# Fitting a minibinder to a Uma2 family endonuclease

The starting design is a 63-residue helical minibinder that rests mainly on its second and third helices against the target, a bacterial Uma2 family endonuclease.

Starting design: SPLDAIARQYDPQTVEHFLRRLLEYRRGEGDTSYESLRRVYEGADPDATDAEFQRLIAEVAAR

Target: MEIKKSSLASQKSKRNYTYRDYLDLPDDRNRYEILEGELIMGPAPITIHQRISRKIEIQLAYFVEKHNLGEIFDAPFDVIFGETNVIQPDLLFISNENKKILTEKNIQGAPDLIIEILSPATAYYDLIEKKEIYEKFGVQEYWIVDPKRQWIEIYTLTDRKYQLFQRQEIKGKIHSKILAGFELSLENIFK

In silico complex, binder last:
């Protein structure tokens, strides 16, 4: 039995993962991401997450296409910020001016806008670690959407630091800073 | 307890990270805002007051 040699070679610390390691991950039902070298495994999104994502995407995609501003993508789709940061945002926007990051297979660089919809078990990552990563790599606008409490926060970069641009709850309306004129009604999204 | 609520809501990997971030915040280290930490805690205890959360932050340093 020759398993020990292979087992020892495959034992990595939880902070050693790279994009190369990501490509070798098992083809199972889990979604994997790498955040600052740490492998994170998340469950499949539940119904409310899917419903909210779709409602936001429809309005966002319509606006972006109507005004010829760029492209919208949704998960699963790899965004490679670097060898130790491989993330699958729920929704993302790439402007026409930033299209060079879009390759045939994935995205290599920072999208202009990212939207993360919180899942209860993993909300820490969206609220803290992914926020820091998106700031570090220059994602211009970051939305955090909480389905349970029905709020949306929008952060935008000013002098390479995220500043809270807008927070709305339950019945408010939000506006994008980089997508001038875009408006979204929270009541319509969370129903 | 607050620590028990966090452990029930989040997996062990997340709990470890969150407690480390609370300690860093208590020590004036890092860039994590109070509001972000508060929102993570609200996921585990939505009815907690700011006073209860500030007591948790103080307790983290005592461990």
């Amino acid at each position: 039995m020759e398993i020990k040699k292979s087992s020892l070679a495959s034992q990595k610390s939880k902070r050693n993962y790279t994009y190369r390691d990501y490509l070798d991950l098992p083809d199972d039902r889990n979604r994997y991401e790498i955040l600052e070298g740490e492998l994170i495994m998340g469950p499949a999104p539940i119904t409310i997450h899917q419903r909210i994502s779709r409602k936001i995407e429809i309005q966002l995609a319509y606006f972006v296409e109507k005004h010829n501003l760029g492209e919208i993508f949704d998960a699963p789709f790899d965004v490679i910020f670097g060898e130790t940061n491989v993330i699958q945002p729920d929704l993302l926007f790439i402007s026409n001016e930033n299209k060079k990051i879009l390759t045939e297979k994935n995205i290599q660089g920072a999208p202009d806008l990212i939207i993360e919809i919180l899942s209860p078990a993993t909300a820490y990552y969206d609220l803290i670690e992914k926020k820091e990563i998106y700031e570090k790599f220059g994602v211009q606008e970051y939305w955090i959407v909480d389905p349970k409490r029905q709020w949306i926060e929008i952060y935008t970069l000013t002098d390479r630091k995220y500043q809270l641009f807008q927070r709305q709850e339950i019945k408010g309306k939000i506006h994008s800073k980089i997508l001038a004129g875009f408006e979204l009604s929270l009541e319509n999204i969370f129903k | 307890s607050p620590l028990d609520a966090i452990a029930r809501q989040y997996d062990p990997q997340t709990v470890e990270h969150f407690l480390r971030r609370l300690l860093e915040y208590r020590r004036g280290e890092g860039d994590t805002s109070y509001e972000s930490l508060r929102r993570v805690y609200e996921g585990a205890d939505p009815d907690a007051t700011d006073a209860e959360f500030q007591r948790l932050i103080a307790e983290v340093a005592a461990r």

Every structure and binding outcome here is computed, not measured.

In binder helix 2, T14, H17, F18 and R21 surround target Y124. R21 also forms a salt bridge with target E132, while Q13 and H17 hydrogen-bond to target E38. In binder helix 3, V40 lies against target Y124, L127 and I128, and R39 pairs with target E153. Binder Q9 and T32 add hydrogen bonds to the target's P120 backbone and E132, respectively.

Each trial mutates the template, meaning the best design so far. Residues belong to the binder unless marked as the target's.

## Trial 1

Q: What does Y10→E/E16→D/R39→M do to the starting design?

A: The predicted effect is strongly negative. M39 still lies against target L127 and W151 but cannot form the salt bridge with target E153, and Q9 loses its hydrogen bond. Positions 10 and 16 make little or no contact either way. The lost charge pair is a plausible cause, though it is not tested alone.

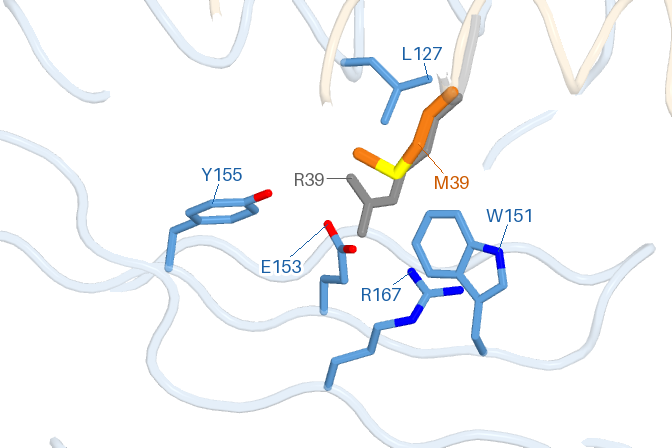
R39→M with the old side chain gray, the new one orange, and target residues including L127, W151 and E153 blue. The close-ups each come from a single predicted structure, whose polar contacts are dashed; some don't hold up in repeat predictions, and the text doesn't count them.

## Trial 2

Q: How does Q9→M/R21→Q/L37→H fare?

A: It has a large negative predicted effect. The variant cannot be placed reliably, so only the old contacts offer clues. Methionine lacks Q9's hydrogen-bonding amide, and glutamine lacks the charge that pairs R21 with target E132. L37 only grazes target I128.

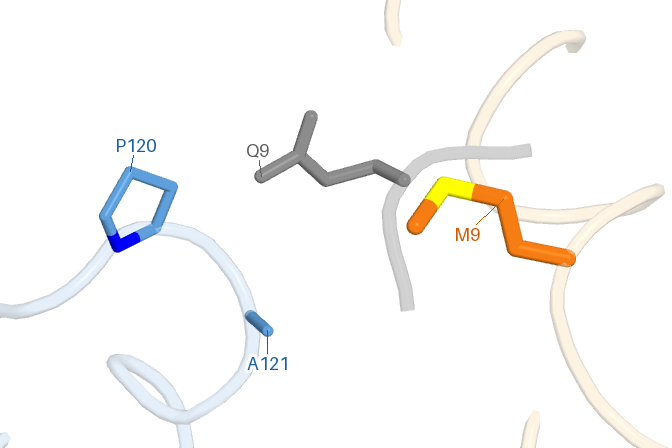
Q9→M laid onto the template's pose, near target P120 and A121.

## Trial 3

Q: What follows from Y10→W/H17→R/F18→I?

A: The predicted effect is strongly negative, and no trustworthy pose emerges. In the template, Y10 is peripheral, but H17 and F18 both press against target Y124. Removing both rings may spoil the fit around that tyrosine.

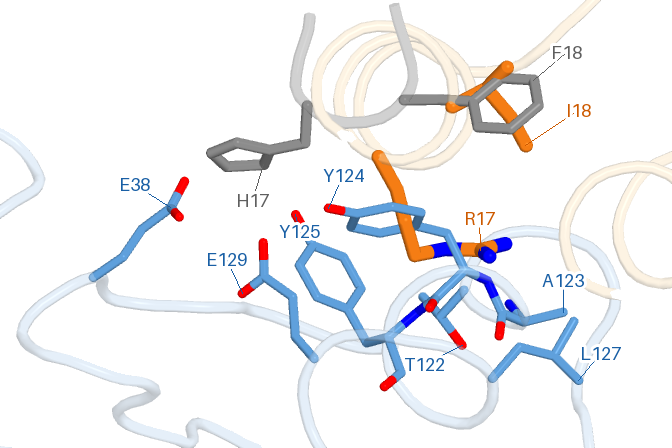
H17→R/F18→I laid onto the template's pose, near target E38, Y124 and Y125.

## Trial 4

Q: What happens with T32→A/G43→A?

A: The predicted effect is positive, and this variant becomes the template. A32 keeps contact with target I128 but gives up the hydrogen bond to target E132. Position 43 stays marginal, and Q9 gains packing against target P120. Alanine favors helices more than glycine does, so A43 may steady helix 3, but neither mutation can be credited separately.

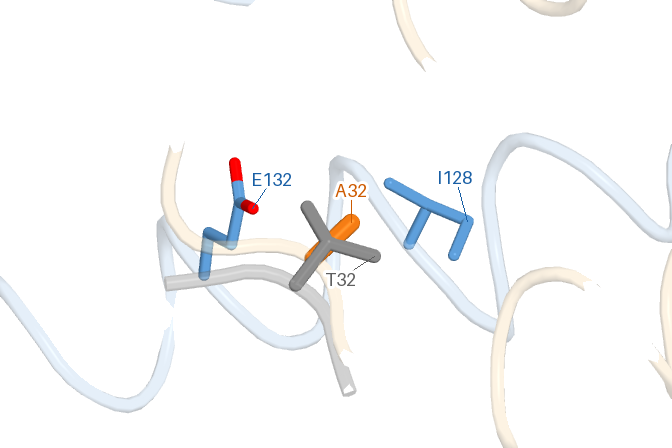
T32→A beside target I128 and E132.

## Trial 5

Q: How does H17→Y/R39→N compare with the new template?

A: Its predicted effect is negative. Y17 preserves the hydrogen bond to target E38 but loses contact with target Y125. N39 still meets target L127 and W151, but offers target E153 a hydrogen bond in place of a salt bridge. As in trial 1, a neutral side chain may suit that acidic partner less well.

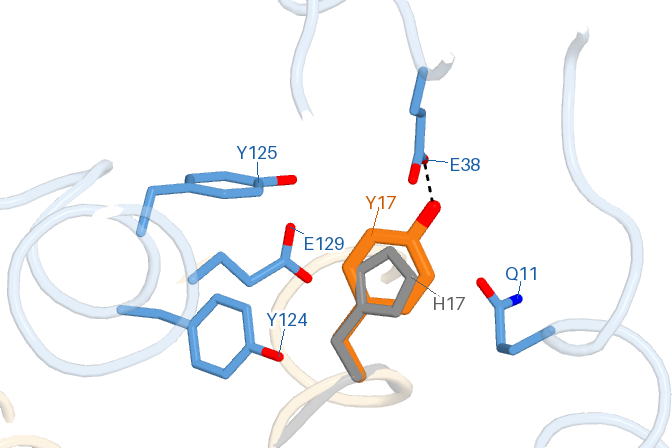
H17→Y near target E38, Y124 and Y125, with the old binder laid onto the new pose.

## Trial 6

Q: What comes of E16→V/A32→K?

A: The pair has a negative predicted effect. K32 stays against target I128 and adds a salt bridge with target E132, while V16 loses only a glancing contact with target R15. The contacts do not explain the result, although valine's low helix propensity might contribute.

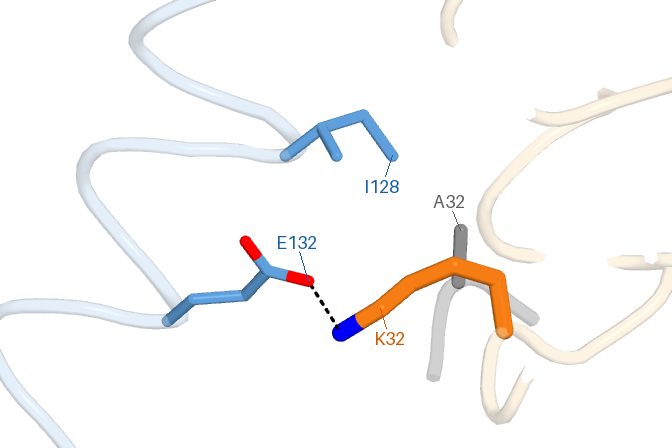
A32→K beside target I128 and E132.

## Trial 7

Q: What does R21→H/V40→W do?

A: A large negative effect is predicted, with no dependable pose. In the template, both positions touch target Y124 and I128. Histidine is shorter than arginine and mostly neutral, so it probably loses the salt bridge to target E132, while tryptophan may be too bulky for valine's place.

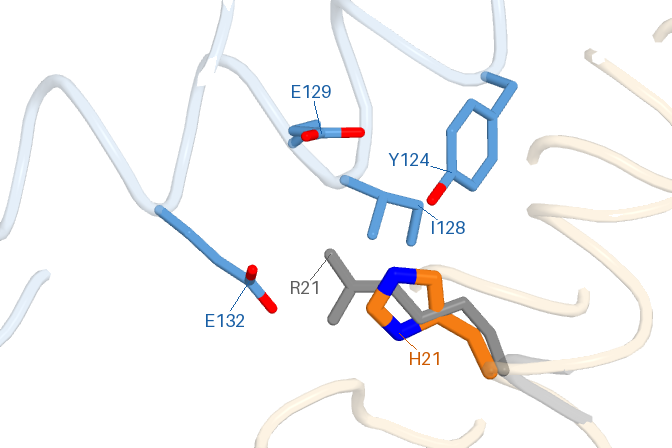
R21→H laid onto the template's pose, near target Y124, I128 and E132.

## Trial 8

Q: How does the design respond to S36→D/R39→K?

A: The predicted effect is positive, so both mutations are carried forward. Where S36 only brushes the surface, D36 forms a salt bridge with target K131. K39 retains arginine's packing against target L127 and W151 and its bridge to target E153, though it too sits near positively charged target R167. Helix 3 may benefit from matching both an acidic and a basic partner.

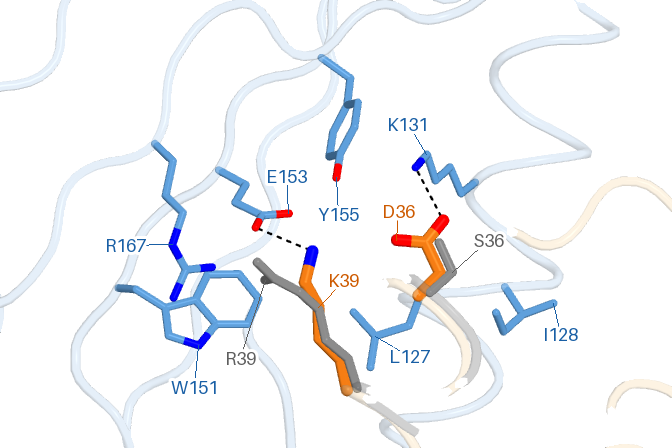
S36→D/R39→K among target L127, K131, W151, E153 and R167.

## Trial 9

Q: What is the result of E16→M/R21→A/P46→K?

A: The predicted effect is strongly negative. A21 hardly reaches target Y124, losing arginine's hydrogen bond there, its packing against target I128 and its bridge to target E132. M16 drops a salt bridge that E16 makes with target K14 in this template, and position 46 stays peripheral. Losing R21 is the likeliest cause, though not an isolated one.

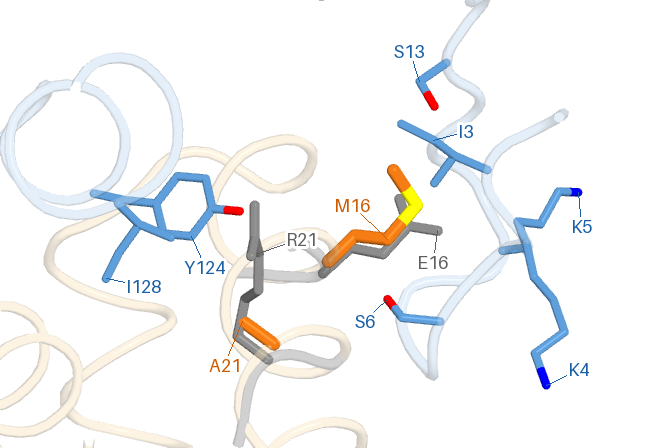
E16→M/R21→A with target residues including K4, K5, Y124 and I128.

## Trial 10

Q: Where does Q13→Y/F18→L lead?

A: It leads to a large negative predicted effect. Y13 loses the hydrogen bond to target E38, L18 only skims target Y124, and H17 comes away from target Y125. R21 gains a salt bridge with target E129, but helix 2 appears less snugly seated overall.

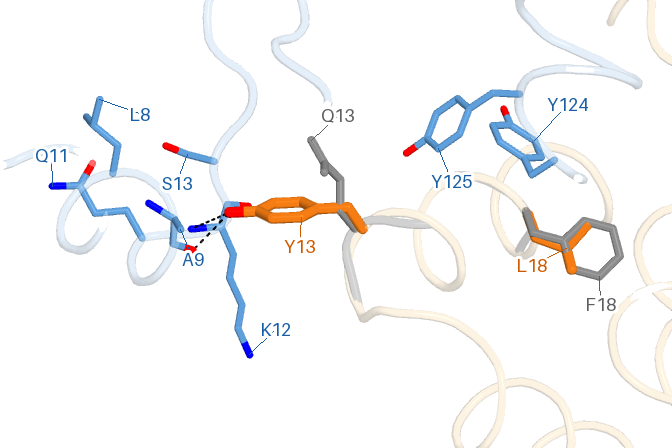
Q13→Y/F18→L with target residues including Q11, Y124 and Y125.

## Trial 11

Q: What about E16→D/V40→I?

A: Here the predicted effect is negative. The shorter D16 loses the bridge to target K14, and I40 loses contact with target L127. Y10 and F18 also stop packing against target A121 and Y124, respectively, and D36 nears the like charge of target E153. Although R20 and R21 gain bridges to target E129, the larger isoleucine may be disturbing a close fit.

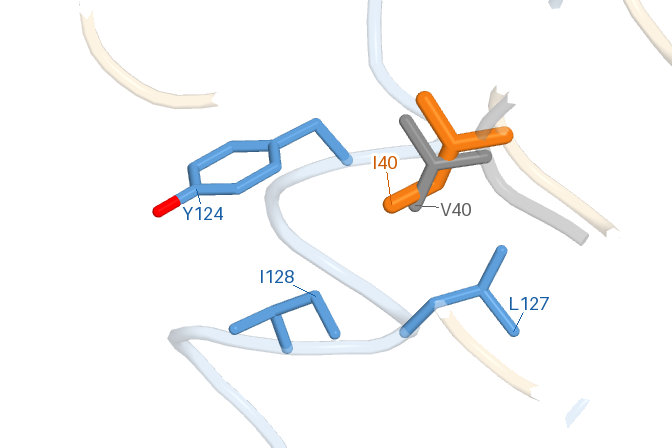
V40→I beside target Y124, L127 and I128.

## Trial 12

Q: How does F18→W/E42→P/P46→I turn out?

A: Its predicted effect is strongly negative, and the binder's placement is uncertain. In the template, F18 meets target Y124, E42 makes a backbone hydrogen bond with target R149, and P46 lies at the rim. Proline could distort helix 3, or tryptophan could crowd the tyrosine.

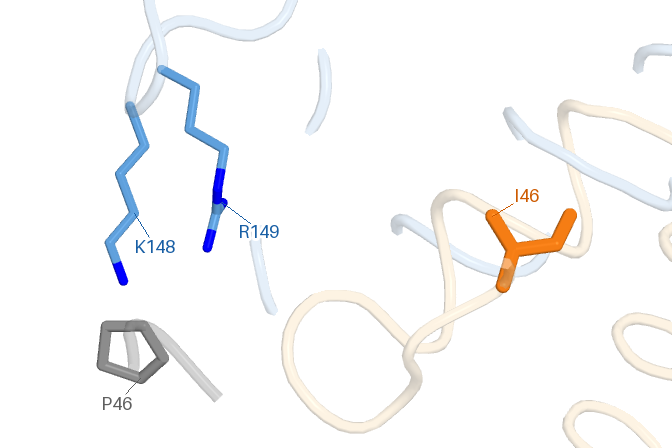
P46→I laid onto the template's pose, near target K148 and R149.

## Trial 13

Q: What does Q13→E/D31→E bring?

A: The predicted effect is roughly neutral, and the template is kept. E13 trades a hydrogen bond to target E38 for a like-charge encounter, and E31 sits near acidic target E132 and E135, where D31 makes little contact. These contacts look unfavorable and leave the tolerance unexplained.

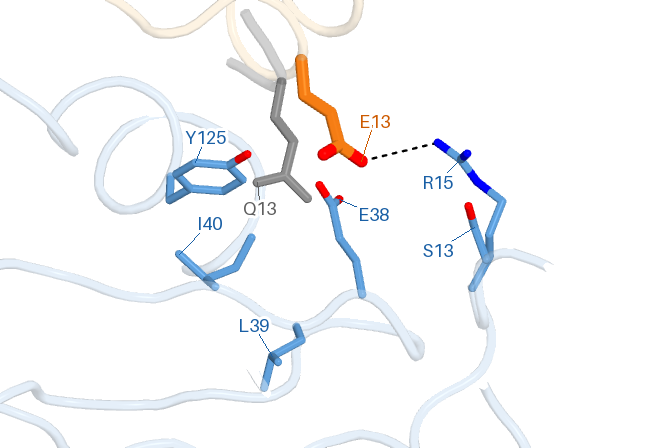
Q13→E near target R15, E38 and Y125.

## Trial 14

Q: What is the effect of Y10→F/D31→S/Y41→L?

A: A positive effect is predicted, and all three mutations enter the template. S31 hydrogen-bonds to target E132, which D31 only grazes. F10 keeps tyrosine's contact with target A121, and position 41 has no lasting contact either way. Replacing an acid with a hydroxyl beside glutamate is a plausible gain, though the other mutations may contribute.

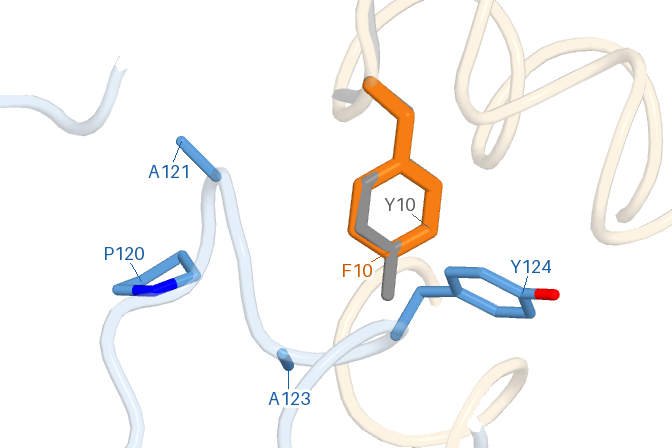
Y10→F near target P120, A121 and Y124.

## Trial 15

Q: How does Q9→F/F18→Y/Y25→G compare?

A: The predicted effect is large and negative, with no credible pose. F9 lacks the amide that bonds to the target's P120 backbone, and Y18 adds a hydroxyl to a ring lying against target Y124. Y25 has no regular target contact, but glycine there could loosen helix 2.

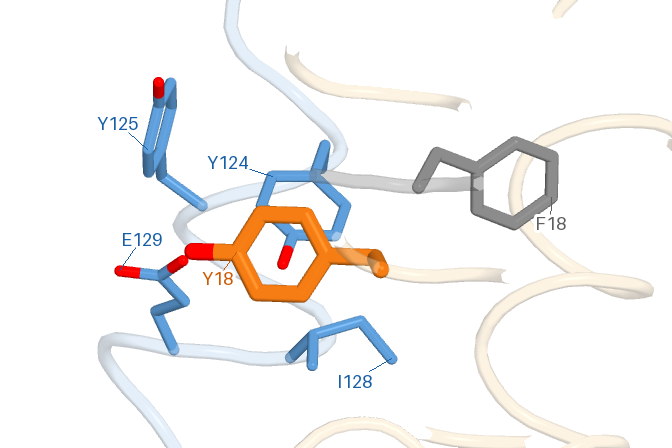
F18→Y laid onto the template's pose, near target Y124, Y125 and I128.

## Trial 16

Q: What does Q9→F/Y25→G do with F18 left in place?

A: The predicted effect remains strongly negative, so this pair does harm without F18→Y. F9 rests against target P120 and A121 without the hydrogen bond, and F10 gains contact with target Y124 and Y125. Meanwhile Q13 and T14 lose their hydrogen bonds to target E38 and Y125, respectively. The binder may shift at the expense of polar contacts, or G25 may destabilize its helix.

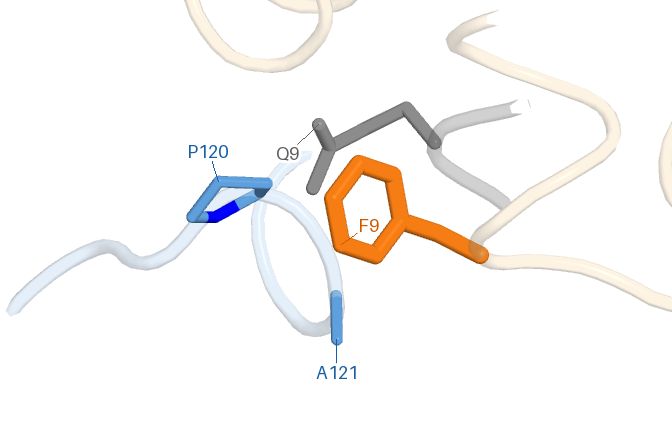
Q9→F beside target P120 and A121.

## Trial 17

Q: What results from L19→N/R21→V/K39→D?

A: A strongly negative effect is predicted, and the pose is unresolved. Valine cannot reproduce R21's polar bonds to target Y124 and E132. D39 would face target E153 with a like charge, where K39 forms a salt bridge and also hydrogen-bonds to target Y155. L19 makes no steady contribution to the interface, though it may support the fold.

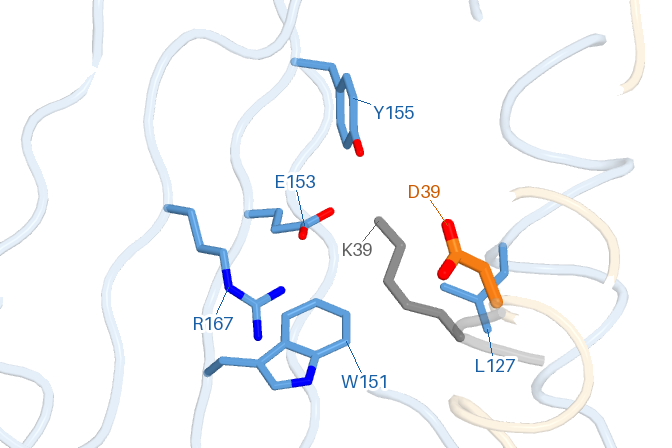
K39→D laid onto the template's pose, near target W151, E153, Y155 and R167.

## The final design

The best design comes from trial 14 and carries Y10→F/D31→S/T32→A/S36→D/R39→K/Y41→L/G43→A. Relative to the start, the predicted effect is strongly positive, and the interface is modelled with confidence.

Final design: SPLDAIARQFDPQTVEHFLRRLLEYRRGEGSASYEDLRKVLEAADPDATDAEFQRLIAEVAAR

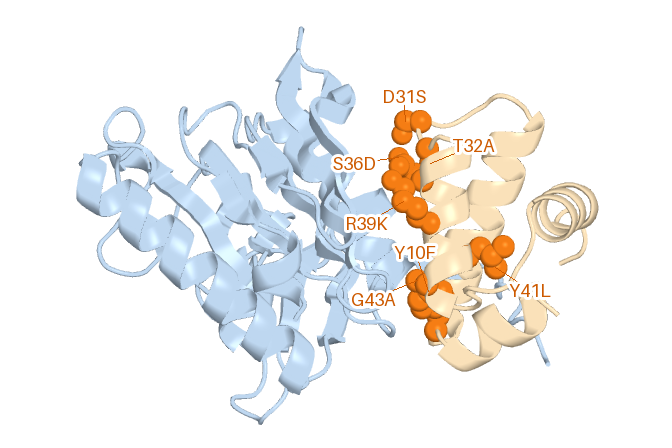
The final complex, with the target pale blue, the binder pale orange and side chains that differ from the start as orange spheres.

## What this target wants

The predictions favor a close fit around target Y124, supplied by binder T14, H17, F18, R21 and a compact, nonpolar V40. They also favor matched charges around that patch: arginine at 21 for target E132, an acid at 36 for target K131, and a long, positive side chain at 39 for target E153. At the edges, the favored design has hydrogen-bonding residues at 9, 13 and 31, an aromatic ring at 10 and a small side chain at 32.

Because mutations come in groups, individual preferences remain inferences. With that caution, the predictions argue against replacing R21, removing the positive charge at 39, altering the rings at 17 and 18, enlarging V40, making position 9 nonpolar, or putting glycine or proline into the contacting helices.